User: The target's only tyrosine sits in a short strand near the start of its chain. The protein is the PTS-dependent dihydroxyacetone kinase operon regulator of Enterobacteriaceae, possibly just one domain, and the binder is a nanobody, numbered sequentially.

Target: MIYLNICFTEQATDDVSATRLSTSLSFAEVEKEAIINAAQVTGGRIQEMSALLGIGRTTLWRKMKQHGIDAGQFKRRV

Starting binder: QVQLQESGGGLVQAGESLRLSCAASGGTASIYRMGWFRQAPGKEREFVASILAVDGETYAMDFVKGRFTISRDNSKNTLYLQMNSLKPEDTAVYYCAALAAYYSGGRYRVPFYWGQGTQVTVSS

Computed backbone of the complex, before any changes:
Amino acid sequence: MIYLNICFTEQATDDVSATRLSTSLSFAEVEKEAIINAAQVTGGRIQEMSALLGIGRTTLWRKMKQHGIDAGQFKRRV
Amino acid sequence: QVQLQESGGGLVQAGESLRLSCAASGGTASIYRMGWFRQAPGKEREFVASILAVDGETYAMDFVKGRFTISRDNSKNTLYLQMNSLKPEDTAVYYCAALAAYYSGGRYRVPFYWGQGTQVTVSS
Repeated sequence: MIYLNICFTEQATDDVSATRLSTSLSFAEVEKEAIINAAQVTGGRIQEMSALLGIGRTTLWRKMKQHGIDAGQFKRRV
Repeated sequence: QVQLQESGGGLVQAGESLRLSCAASGGTASIYRMGWFRQAPGKEREFVASILAVDGETYAMDFVKGRFTISRDNSKNTLYLQMNSLKPEDTAVYYCAALAAYYSGGRYRVPFYWGQGTQVTVSS
């Protein structure tokens, strides 16, 4: 598992490095699952997801569109 | 399997400081990000701050910026949260969390691990 952690980290060293991740088929499944998990634990709140994942809000919105992820599905009723 | 153990919580007066610790053990090489969440009574669990394992880059929510500092001791696999200028609104159970990534069963897996939580109570 060390290799995935290293590769993912190297490709995501800045807030726009998600572009490098999106060009690798080996990381698409990881990226989608990571975004879904972040949405589950934050209730889909974009600002919290952005900070948790370490990517900008614009990049996060683009990735969610690419993966077909709707943040509204993770909201909790209060 | 990653195991997380928080410590350092307690009862303090408003304006005081606390430092929370989280010791990580088990499959810690797969961890790529660690962070802190908190949950006040009757509220949803909310994200506080995170740190990237490889280079220590940190992210924190605006409601704690300038007061809370997240850090990690790479040699000890220990995550810290330094909480300064505490307010009664900071009263919550604080949870350590770890985001791991690994390949198993023909697919990539990105599990989220939680500690048991440590209580922080800030009285006015």

How should I read the comparisons?

Reply: Each mutant is compared with the best design so far. All structures and binding changes are computed predictions, not observations.

User: Is the V110K mutant, in the binder's CDR3, going to bind worse?

Reply: Yes, it is predicted to bind worse. Lysine adds length and charge, but neither this mutant nor the starting design docks reliably, so contacts cannot explain the result.

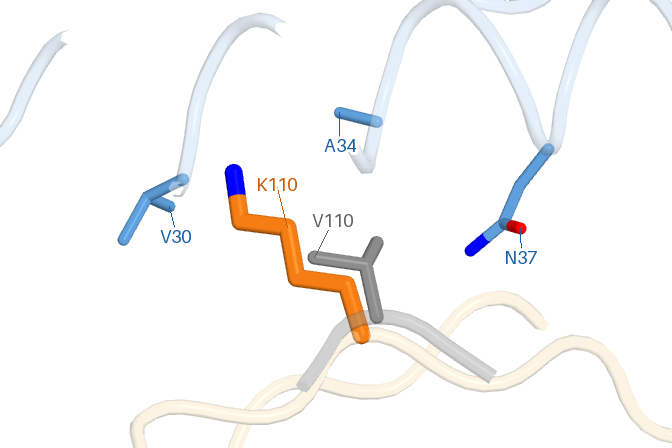
V110K near target V30, A34 and N37, with the old binder overlaid on the new pose (old side chain gray, new orange, target residues blue). Each close-up shows one of several predicted models, with close polar atoms joined by dashes; the text counts only contacts that most of the models share.

User: Would F112Y, also in CDR3, bind better or worse?

Reply: Worse, by prediction. The ring gains a hydroxyl, and the binder's placement stays uncertain.

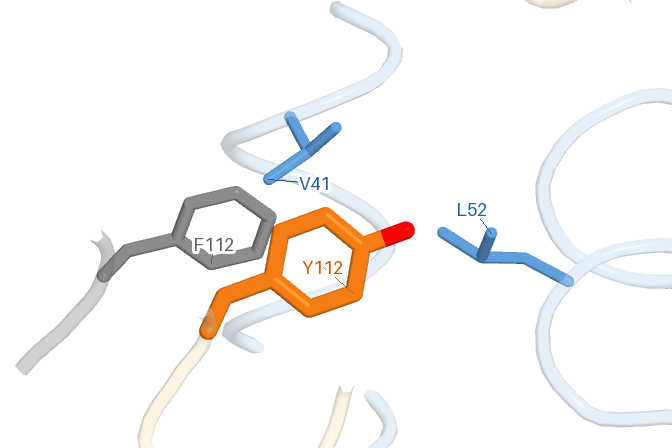
F112Y with target V41 and L52.

User: Is binding lower or higher after S50I in the binder's CDR2?

Reply: Predicted binding is lower. Isoleucine trades a small hydrogen-bonding group for branched hydrocarbon, without yielding a dependable complex.

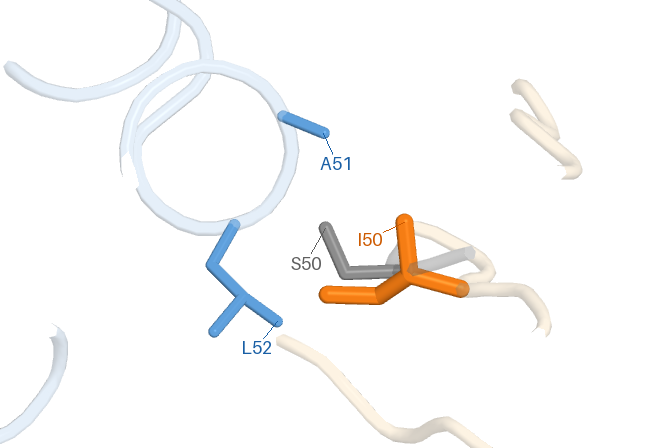
S50I with target A51 and L52.

User: If the binder carried S50Y instead, would binding get stronger?

Reply: No, it is expected to weaken, again with no trustworthy contacts. Both replacements enlarge the serine, so limited room is one possible reason.

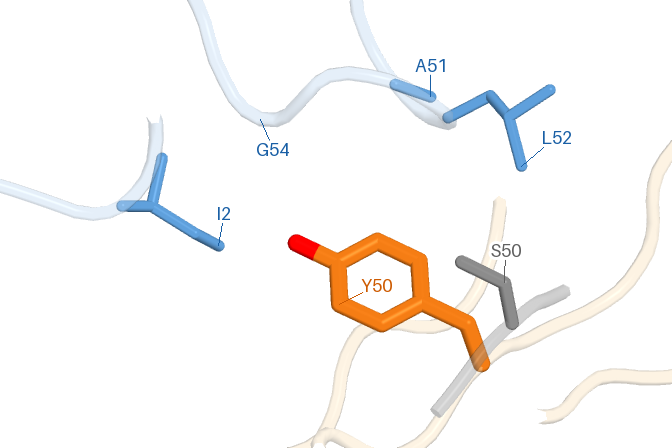
S50Y with target I2, A51, L52 and G54.

User: Is the V110H mutant a stronger or weaker binder?

Reply: Weaker, as modelled. Histidine, like lysine, is larger and more polar than valine, and docking remains unresolved.

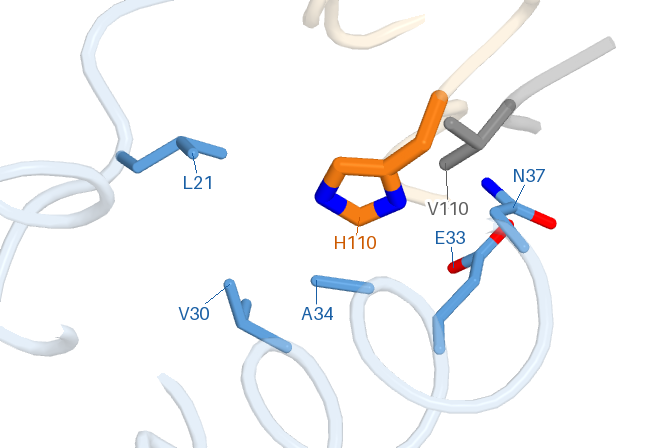
V110H with target L21, V30, E33, A34 and N37.

User: With Y59R in CDR2, would the complex be more or less stable?

Reply: Less stable, the prediction says. A long, positive side chain replaces the aromatic ring, but no reliable structure shows why that hurts.

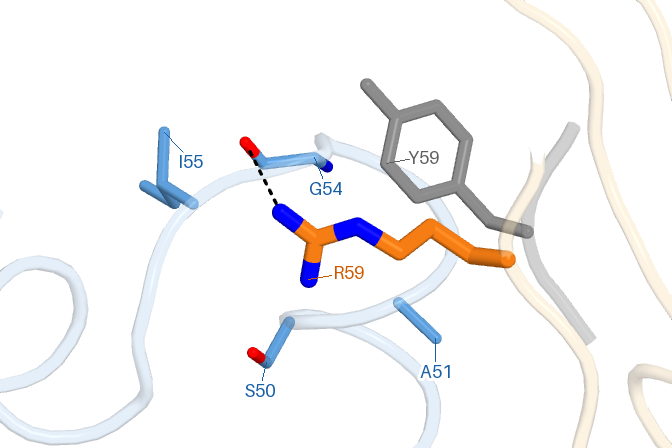
Y59R with target S50, A51, G54 and I55.

User: Is the R107L mutant, in CDR3, going to bind worse?

Reply: Yes, predicted binding drops. Leucine cannot form arginine's salt bridges, though no partner can be identified in these uncertain models.

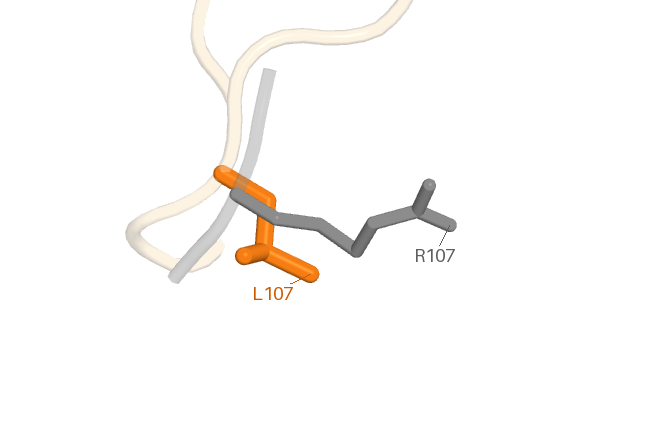
R107L, with the old binder overlaid on the new pose and no target residue close enough to draw.

User: Would neighbouring Y108L bind better or worse?

Reply: It is computed to bind worse. Leucine keeps hydrophobic character but gives up the broad ring, and the binder still finds no definite position.

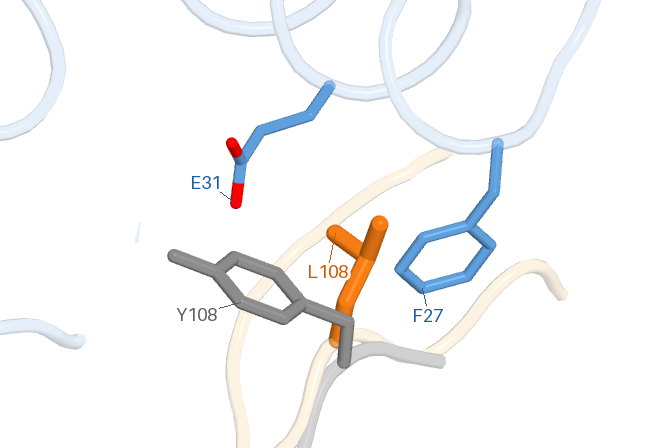
Y108L near target F27 and E31, with the old binder overlaid on the new pose.

User: Is binding lower or higher after F112Q?

Reply: Lower, by prediction, and still without credible docking. Glutamine and tyrosine both add polarity here, which may count against them. The starting sequence remains the best design so far.

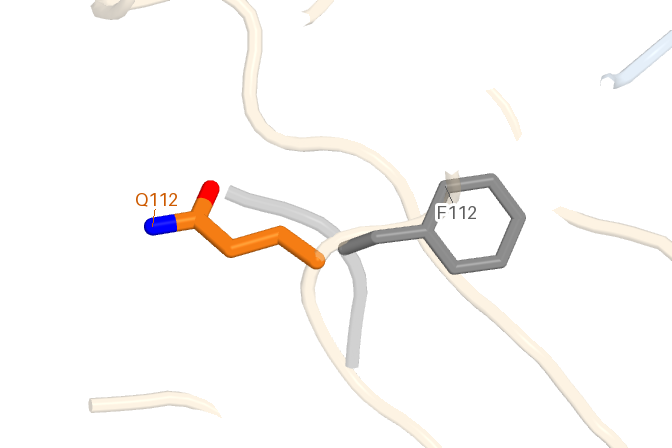
F112Q, with the old binder overlaid on the new pose and no target residue close enough to draw.

User: If the binder carried L52N in CDR2, would binding get stronger?

Reply: Yes, predicted binding gets far stronger, and a definite binding arrangement emerges. The new asparagine only grazes target N5, too little to explain the gain. Perhaps a polar amide suits this spot or the loop's shape better than leucine. L52N is carried forward.

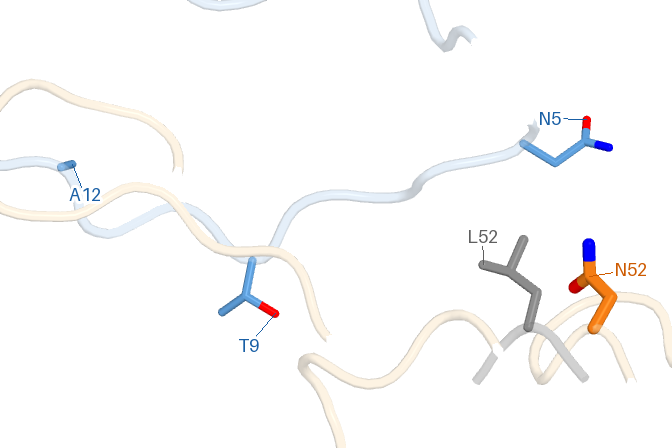
L52N with target N5, T9 and A12.

User: With L52N in place, is the F112Y mutant stronger or weaker than the best design so far?

Reply: Far weaker, as modelled. Binder F112 rests against target V41, whereas with tyrosine the complex loses its reliable docking. This hydrophobic contact plausibly has no room or partner for a hydroxyl, consistent with the earlier polar replacements.

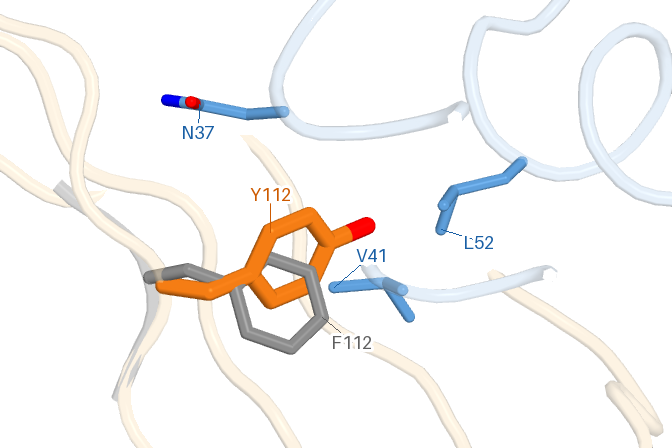
F112Y with target N37, V41 and L52.

User: If V110M went in, would the complex be more or less stable?

Reply: Far less stable, by prediction. Binder V110 nestles against target E33 while its backbone hydrogen-bonds to target N37. With methionine, placement becomes uncertain again. Methionine is hydrophobic too, so shape probably matters: it, lysine and histidine all reach further than valine.

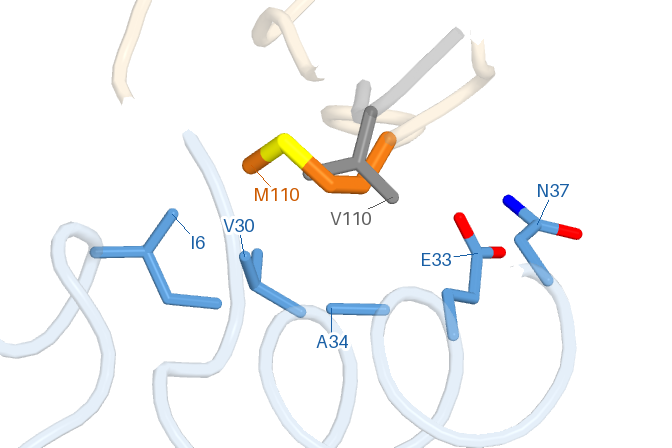
V110M with target I6, V30, E33, A34 and N37.

User: Is the S104E mutant, in CDR3, going to bind worse?

Reply: Yes, it is expected to bind worse. The serine brushes target Q11, while glutamate finds no lasting partner. The binder shifts, and its Y108 loses contact with target F8, which may be the real cost.

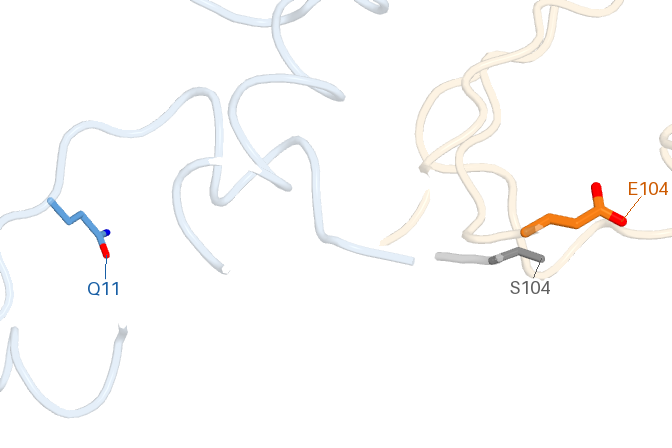
S104E with target Q11.

User: Would Y59S bind better or worse than the best design so far?

Reply: Better, by prediction. The tyrosine lies against target A51 and G54, and serine keeps only A51. However, binder S50 now meets target L52 and hydrogen-bonds to its backbone. Removing the ring may let CDR2 settle closer, which long arginine would not be expected to allow. Y59S joins L52N.

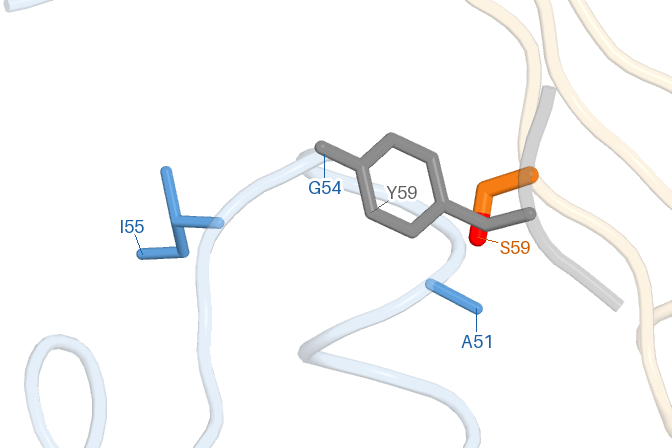
Y59S with target A51, G54 and I55.

User: Is binding lower or higher after adding S104D?

Reply: Predicted binding is higher. In the best design so far, binder S104 hydrogen-bonds to target Q11. Aspartate gives that up and only skims target M1, but the binder repositions. Its A29 meets target Y3, its Y102 meets target M1, and its A101 forms a backbone-to-backbone hydrogen bond with target L4.

The gain probably comes from this closer fit to the target's first strand. Charge alone seems insufficient, since glutamate fared worse, although that mutant lacked Y59S. S104D is kept.

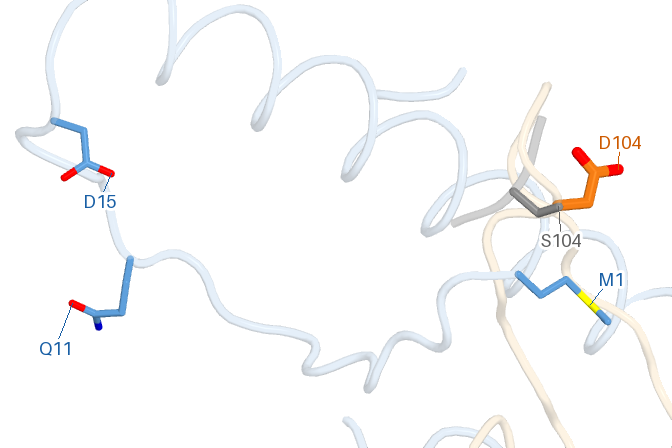
S104D with target M1, Q11 and D15.

User: If the binder carried Y32F in CDR1, would binding get stronger?

Reply: No, it is predicted to weaken. The tyrosine sits against target I6, while phenylalanine makes only glancing contact with target A34 as the binder shifts. Binder F112 gains contact with target L52, but binder L99 loses it. Binder A29 also leaves target Y3, and the backbone bond from binder A101 to target L4 disappears. The hydroxyl may help hold this arrangement, though the contacts do not show how.

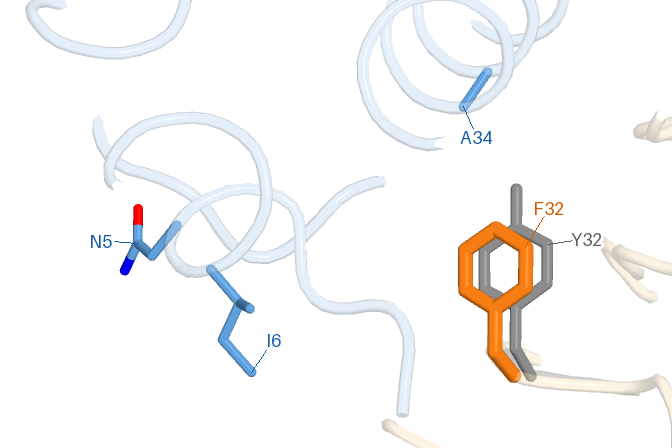
Y32F with target N5, I6 and A34.

User: Which design is best overall?

Reply: The one carrying L52N, Y59S and S104D. Its predicted binding is far better than the starting design's, and its modelled interface is moderately confident.

Final binder: QVQLQESGGGLVQAGESLRLSCAASGGTASIYRMGWFRQAPGKEREFVASINAVDGETSAMDFVKGRFTISRDNSKNTLYLQMNSLKPEDTAVYYCAALAAYYDGGRYRVPFYWGQGTQVTVSS

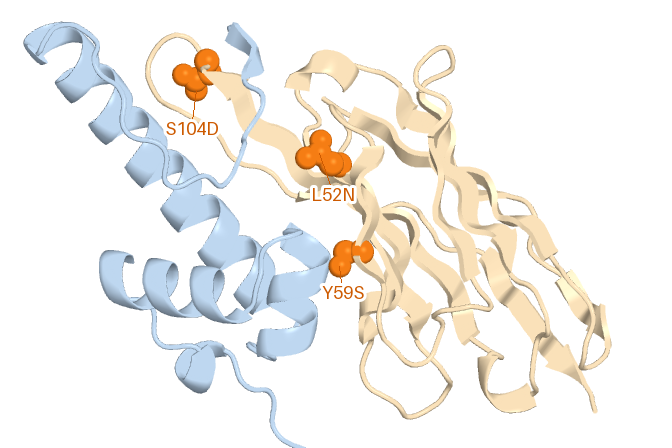
The whole final complex, with the target pale blue, the binder pale orange and side chains that differ from the start as orange spheres.

User: What does this target want from a binder?

Reply: The predictions favor backbone pairing along its first strand, with binder A101 bonding to target L4 and binder Y103 to target I2. Binder A29, S30 and Y102 gather at target Y3, and binder Y32 covers target I6.

On the helices, they favor closely fitted hydrophobic groups. Compact binder V110 lies against target V30, E33 and A34, and aromatic binder Y108 against target L4, S26 and V30. Binder F37, F112 and W114 surround target V41, while binder F47 and L99 meet target L52. Small binder S50 hydrogen-bonds to the backbone of target A51 and L52. Salt bridges join binder R107 to target E33 and binder E44 to target R45. Many of these roles rest on the modelled structure alone.

The preferred replacements are short and polar: asparagine at binder position 52, serine at 59 and aspartate at 104, all apparently helping indirectly. The predictions argue against longer side chains at 110, added polarity at 112, glutamate at 104 and removing the hydroxyl at 32. With less certainty, because those comparisons lack reliable docking, they also disfavor bulk at 50, arginine at 59 and leucine at 107 or 108.